A tryptophan on a strand is the bulkiest landmark of this site on the bacterial molybdopterin synthase catalytic subunit 1, where it lies among helices and loops. The binder was a nanobody. All structures and binding effects here were predicted by scoring modelled interfaces, and none was measured.

Target: MEPLVDVRETPLSLDEVYDAVTDPTAGGIVLFVGTVRDHDGGKGVTALGYESHPTAVARLRAVVDEVAREPGVVRLAAVHRTGELRIGDRAVVVAVSAAHRAEAFAACRLLIDRLKDEVPIWKHQEFVDGEAVWV

Starting nanobody: EVQLVESGGGLVQAGGSLRLSCAASGFINSGSFAYWYRQAPGKEREWVAAIFPGDFKLYADSVKGRFTISRDNSKNTVYLQMNSLKPEDTAVYYCNVLRKRRGRNVPNYWGQGTQVTVSS

Predicted starting complex, target first:
Amino acid sequence: MEPLVDVRETPLSLDEVYDAVTDPTAGGIVLFVGTVRDHDGGKGVTALGYESHPTAVARLRAVVDEVAREPGVVRLAAVHRTGELRIGDRAVVVAVSAAHRAEAFAACRLLIDRLKDEVPIWKHQEFVDGEAVWV
Amino acid sequence: EVQLVESGGGLVQAGGSLRLSCAASGFINSGSFAYWYRQAPGKEREWVAAIFPGDFKLYADSVKGRFTISRDNSKNTVYLQMNSLKPEDTAVYYCNVLRKRRGRNVPNYWGQGTQVTVSS
């Protein structure tokens, strides 16, 4: 089955991602949801944007395919939101289903870490003092 | 301020080859993203090659099999080997190098580019 991999401007659905990783052979599902916080680096946040390079979806798909080879992994999903977000909005949802919970946790951790390090999606934040940074 | 300097462009006959270089003032490493873009007269700037952390590479369909991106982190340099050049490859070529960082605004720097002209 082809993994759910997407970068989109619309709000992210937890049910969509969960449904994409269910499988009768999987005994454990782990989701990670990244949300917009009300502060970063000790400063208050007033606005947040995510932008992506046109290569982002292709790179994310490659990362997902590589993590799919980890021990015990059954299915994976990764979706990232772009555009302007508000405090509390879901910026990223990733999920892994696996035969056993330890494998699900390990692969989910690896998936989100590699997404953050290797996929050309970045956020920039406006702070209460008017400064904007890319993180 | 980070500076990117592209070089290696010129005039070449169709079917020929060129090797472009992009020298950066600091901060090219295995954690960096690097892109080559091009812009032909009257057209939007478009990416043509990418190299990601871990040396994963992607190419635009129009250049697959003809162009190869690489980098030498010890020299803070990104390369684009361009083979089997076509008149349609005529453009100003730009490099873009970035990395994900916490905290401060990381500028998306563009140099002046290097002209590639492919004659038929």

Numbering runs sequentially along each chain, without an antibody scheme, and swaps always name binder residues. The starting design was the first lead.

## Design 1: smaller rings and CDR3 changes

The swaps were Y35F+F56L+G103D+V106T. In CDR1, Y35 had touched target H53 and hydrogen-bonded to T55, while F56 in CDR2 lay against target R59 and A62. In CDR3, G103 grazed the target's tail and V106 met its W134.

The design scored far below the start. F35 lacked the hydroxyl for the T55 bond, L56 no longer reached A62, and T106 had no lasting contact. These losses probably added up.

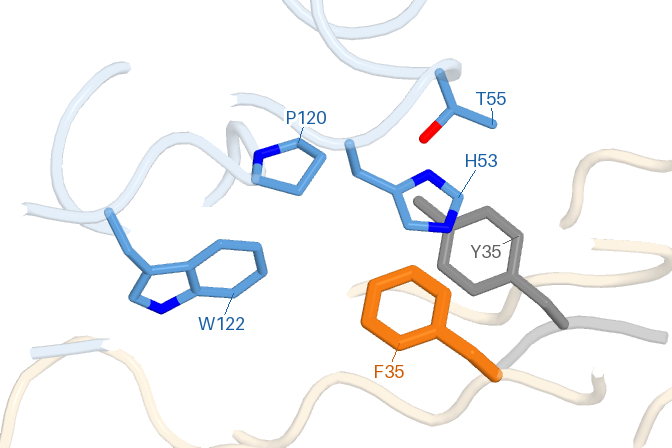
Y35F beside target H53, T55 and W122, with the old side chain gray, the new one orange and target residues blue. Each close-up shows one of several predicted models, with close polar atoms joined by dashes; the description keeps to bonds found in a majority of the models.

## Design 2: exchanging hydrophobic shapes

Next came F33I+F52L+F56W+L98I. F33 had rested on target E118, V119 and P120, F52 on T55, R59 and P120, and F56 on R59 and A62. L98 had no regular partner.

Its score fell far below the current lead, and the complex could not be modelled reliably. All four positions stayed hydrophobic, which suggests that shape mattered too.

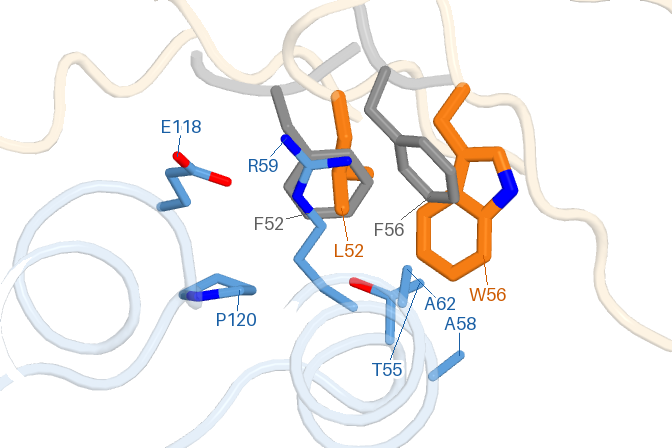
F56W and F52L near target T55, R59, A62 and P120.

## Design 3: polar groups in CDR1

F33Y+Y35K+F56I+G103L altered the rings facing target E118 to P120, H53 and T55, and R59 and A62, plus a glycine near the tail.

This combination also scored far below the current lead, with no dependable placement. A flexible, charged lysine may have been a poor substitute for the tyrosine ring, but its effect was not isolated.

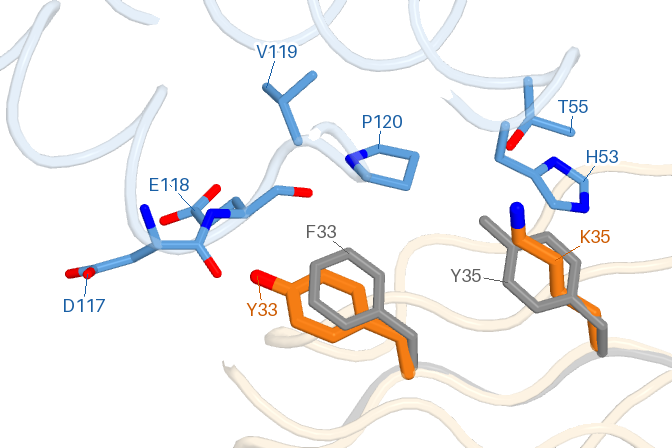
F33Y and Y35K laid onto the earlier design's pose, near target H53, T55, E118 and P120.

## Design 4: histidines in CDR2

In Y35I+F52H+L58H+R102N, the first three original residues had all touched target T55, with L58 also reaching A58. R102 only brushed target V135.

The result scored far below the current lead. Its binding mode was unresolved, perhaps because three neighbours of T55 changed at once.

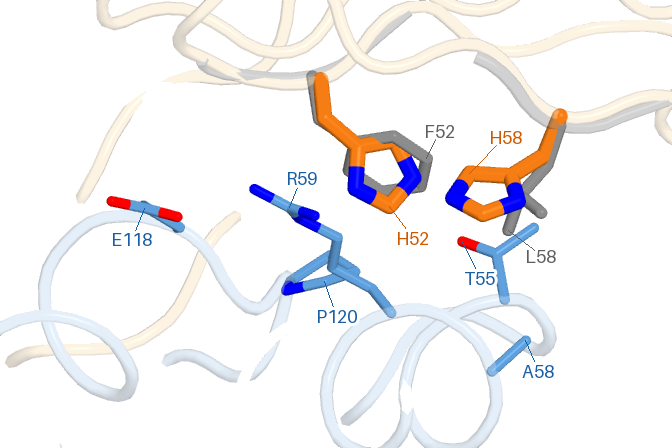
F52H and L58H laid onto the earlier design's pose, near target T55, A58 and R59.

## Design 5: two added charges

This design carried F52L+G54R+G103D+N105S. F52 had spanned target T55, R59 and P120, G54 had no consistent contact, and G103 and N105 skimmed the tail.

It scored above the start and became the current lead, carrying all four swaps forward. R54 formed a salt bridge with target E118 and lay against R114, despite their like charges. L52 kept R59 and P120, S105 settled against target W134, and D103 merely grazed V135. The new ion pair plausibly helped, though the credit was shared. F52L and G103D had both appeared in low-scoring designs, so a combination's result need not apply to each member.

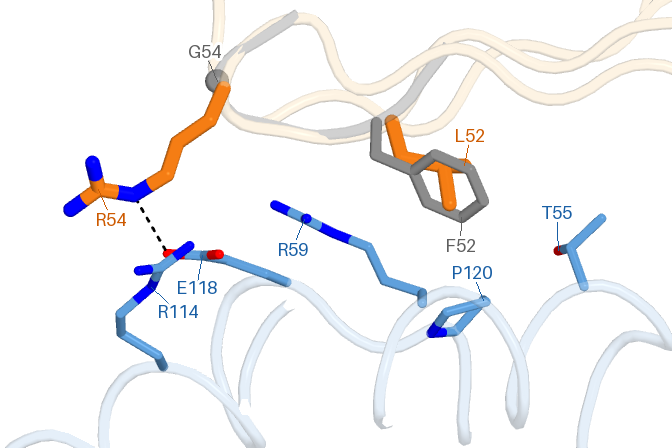
F52L and G54R beside target R59, R114, E118 and P120.

## Design 6: a more hydrophobic CDR3

The swaps were P53H+K100M+S105F+V106F. The backbone of binder P53 had hydrogen-bonded to target R59, and K100 to the backbone of target K116, V119 and I121. S105 touched target W134, which V106 only brushed.

The design scored far below the current lead. The new histidine preserved the R59 bond, and F105 gained target W122 and a backbone bond to V135. M100 lay against target P120 to W122 but made none of lysine's hydrogen bonds. Methionine cannot donate to backbone carbonyls as an ammonium group does, which likely outweighed the gains.

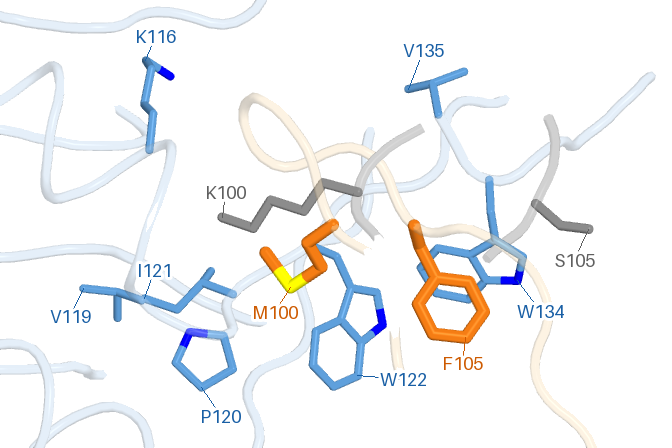
K100M and S105F near target K116, V119, I121, W122 and V135.

## Design 7: moving an arginine

P53R+R54S+R102Y+D103E changed P53, which touched target R59 and E118, and R54, the salt-bridge partner of E118. R102 and D103 had little or no contact.

It landed far below the current lead, without a trustworthy model of the complex. An arginine one position earlier apparently did not compensate, and losing proline may have loosened the loop.

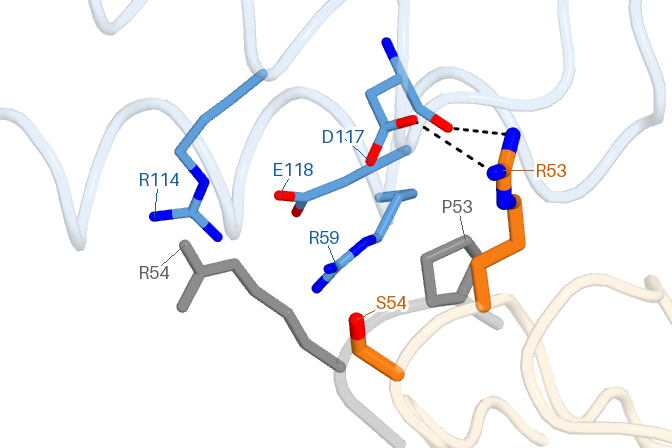
P53R and R54S near target R59, R114 and E118.

## Design 8: charges at hydrophobic positions

Y35G+F56R+L98D+S105Y replaced residues touching target H53 and T55, R59 and A62, W122, and W134, respectively.

The score was far below the current lead, and the placement was uncertain. Glycine removed a whole ring, while arginine at 56 would have faced the positive target R59. Either could have hurt.

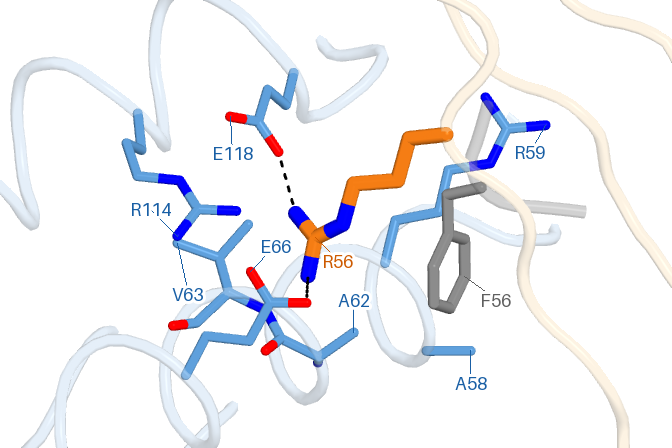
F56R near target R59, A62 and E66.

## Design 9: trimming CDR3

In A34L+R104G+V106A+N108S, none of the replaced residues had done much at the interface. R104 and V106 skimmed target W134, and A34 and N108 had no persistent contact.

This design scored above the current lead and replaced it, keeping all four swaps. G104 made a backbone-to-backbone hydrogen bond with target K123, D103 gained a backbone hydrogen bond to the same residue, and A106 rested on W122. Y35 added a bond to target H53, although F33 lost W122. Smaller side chains may have let CDR3 approach the strand. L34 and S108 stayed out of regular contact, leaving their roles unexplained.

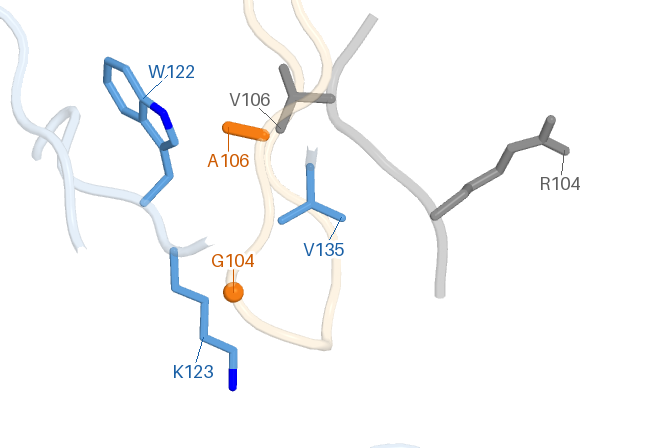
R104G and V106A near target W122, K123 and V135, with the old binder laid onto the new pose.

## Design 10: charged swaps in CDR2 and CDR3

The swaps were L52D+P53H+L58R+K100R. L52 had touched target R59 and P120, P53 met R59 and E118, L58 covered T55 and A58, and K100 bonded to the target backbone.

The variant scored far below the current lead and could not be placed with confidence. Charges at two leucine positions probably suited those largely nonpolar contacts poorly.

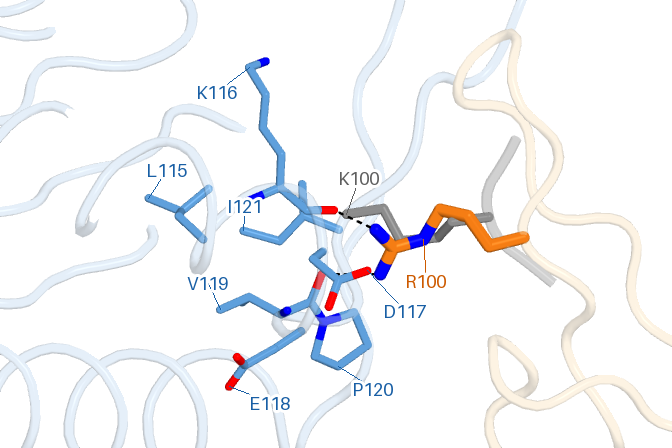
K100R beside target K116, V119 and I121.

## Design 11: additional polar groups

F33Y+L58N+L98F+S105K changed the residues against target E118 to P120, T55 and A58, W122, and V135, respectively.

It scored below the current lead. Y33 hydrogen-bonded to the backbone of target D117 to V119, K105 formed a salt bridge with E126, and F98 kept W122. However, N58 lost A58, and Y35 lost its bond to target H53. New polar contacts must repay the cost of shedding water, and these may not have offset the losses.

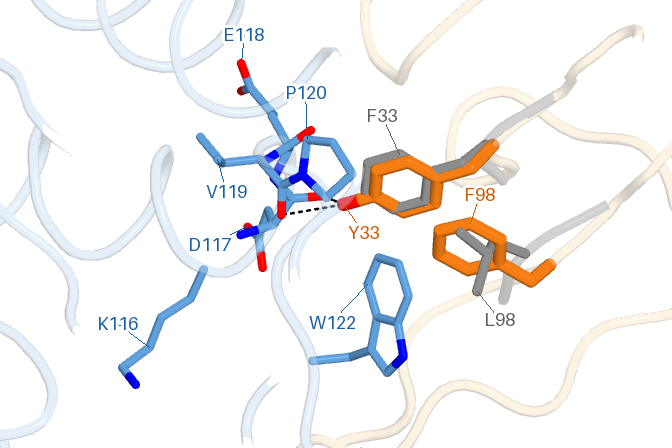
F33Y and L98F near target D117, E118, V119 and W122.

## Design 12: two reversions and two shorter side chains

R54G+L58V+S105G+A106V restored two starting residues. R54 had paired with target E118, L58 touched T55 and A58, S105 met V135, and A106 met W122.

The design came in below the current lead. The salt bridge vanished, V58 lost A58, and G105 only grazed V135. V106 still touched W122, but both bonds from binder 103 and 104 to target K123 disappeared. This supported, without proving, the value of arginine at 54 and a small residue at 106.

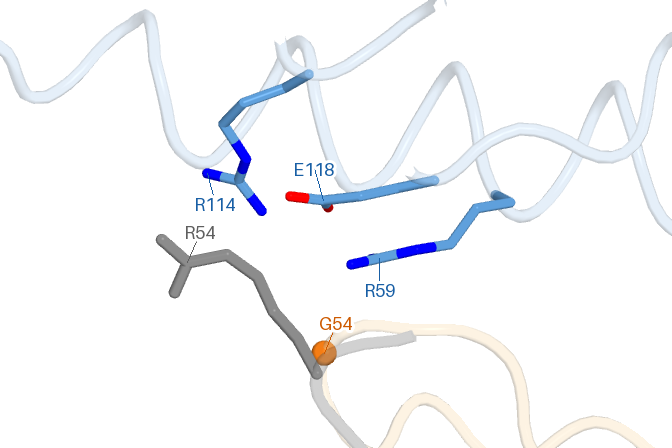
R54G near target R59, R114 and E118.

## Design 13: an arginine in CDR1

In F33R+F56L+D103Q+S105F, F33 had covered target E118 to P120, F56 reached R59 and A62, D103 bonded to K123, and S105 touched V135.

Its score dropped far below the current lead, with no credible binding geometry. Although target E118 was nearby, arginine may have been a poor cover for the nonpolar V119 and P120.

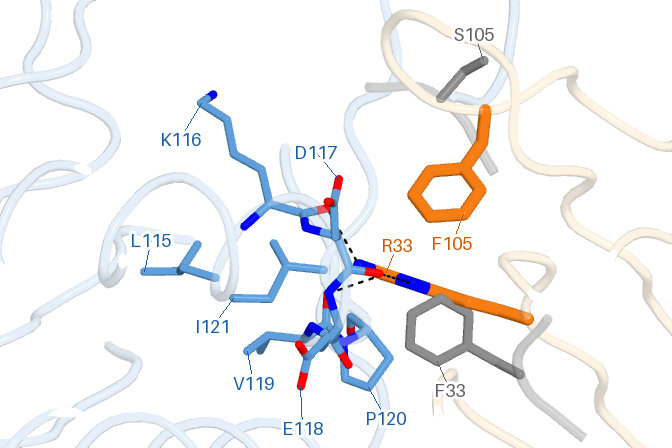
F33R and S105F, with target E118, V119 and P120 drawn.

## Design 14: swaps within chemical families

F33L+Y35W+F56L+K100R altered the rings on target P120, H53 and R59, along with the lysine bonded to K116, V119 and I121.

Far below the current lead was where it scored, again without a reliable complex. Arginine kept the charge, but its broad, flat tip may not have fitted where lysine's compact one did. The three ring changes were equally possible causes.

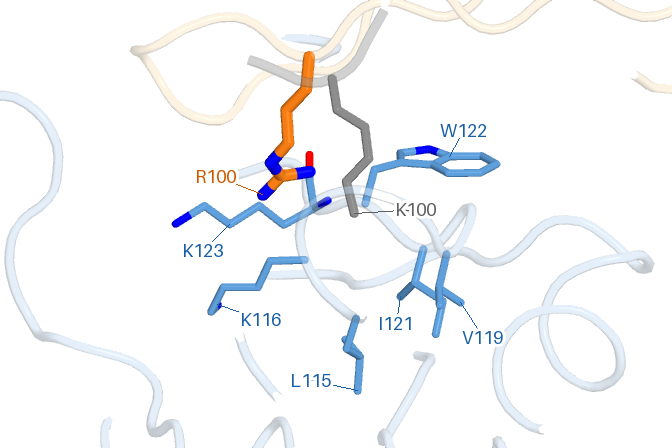
K100R laid onto the earlier design's pose, near target K116, V119 and I121.

## Design 15: branched residues and an arginine

The swaps were P53I+F56L+L98R+S105V. P53 had touched target R59 and E118, F56 met R59 and A62, L98 met W122, and S105 met V135.

The design scored far below the current lead. I53 and R98 kept their predecessors' contacts, and binder R102 gained a salt bridge with target D117. But L56 lost A62, V105 left V135, and Y35 lost both hydrogen bonds, suggesting a shift that disturbed the core.

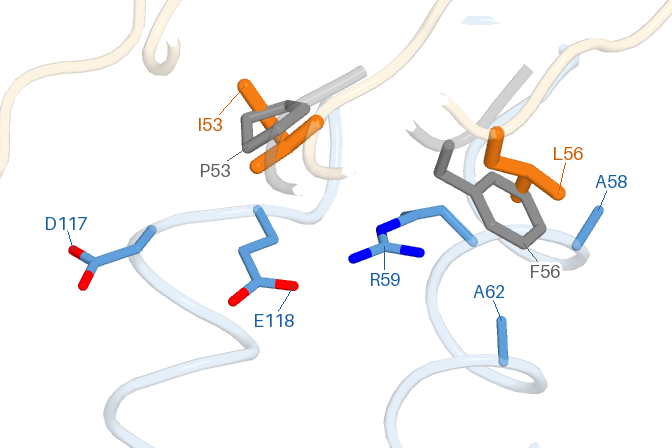
P53I and F56L near target R59, A62 and E118.

## What the target wants

Design 9 was the best overall. It scored above the start with a confidently predicted interface, carrying A34L+F52L+G54R+G103D+R104G+N105S+V106A+N108S.

Final nanobody: EVQLVESGGGLVQAGGSLRLSCAASGFINSGSFLYWYRQAPGKEREWVAAILPRDFKLYADSVKGRFTISRDNSKNTVYLQMNSLKPEDTAVYYCNVLRKRRDGSAPSYWGQGTQVTVSS

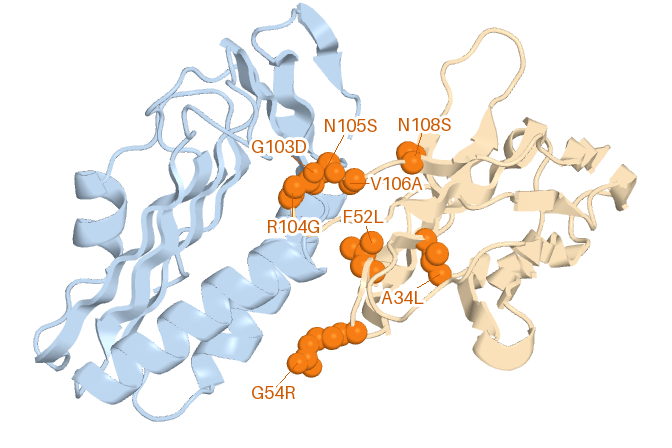
The final complex, with the target pale blue, the binder pale orange and side chains that differ from the start as orange spheres.

The predictions favored an aromatic core: binder F33 over target E118 to P120, F56 against R59 and A62, and Y35 hydrogen-bonded to H53 and T55, supported by the untested framework residues Y37 and W47. They also favored lysine at binder 100 for the target backbone at 116, 119 and 121, proline at 53, and leucines at 58 and 98 for target A58 and W122.

Around that core, the preferred design had leucine at binder 52, arginine at 54 opposite target E118, and small residues at 104 to 106, with CDR3 bonded to K123. The predictions argued against replacing the core rings or K100, charging hydrophobic contacts, or trading established contacts for new salt bridges. Because swaps always came in groups, each single-position preference remains an inference.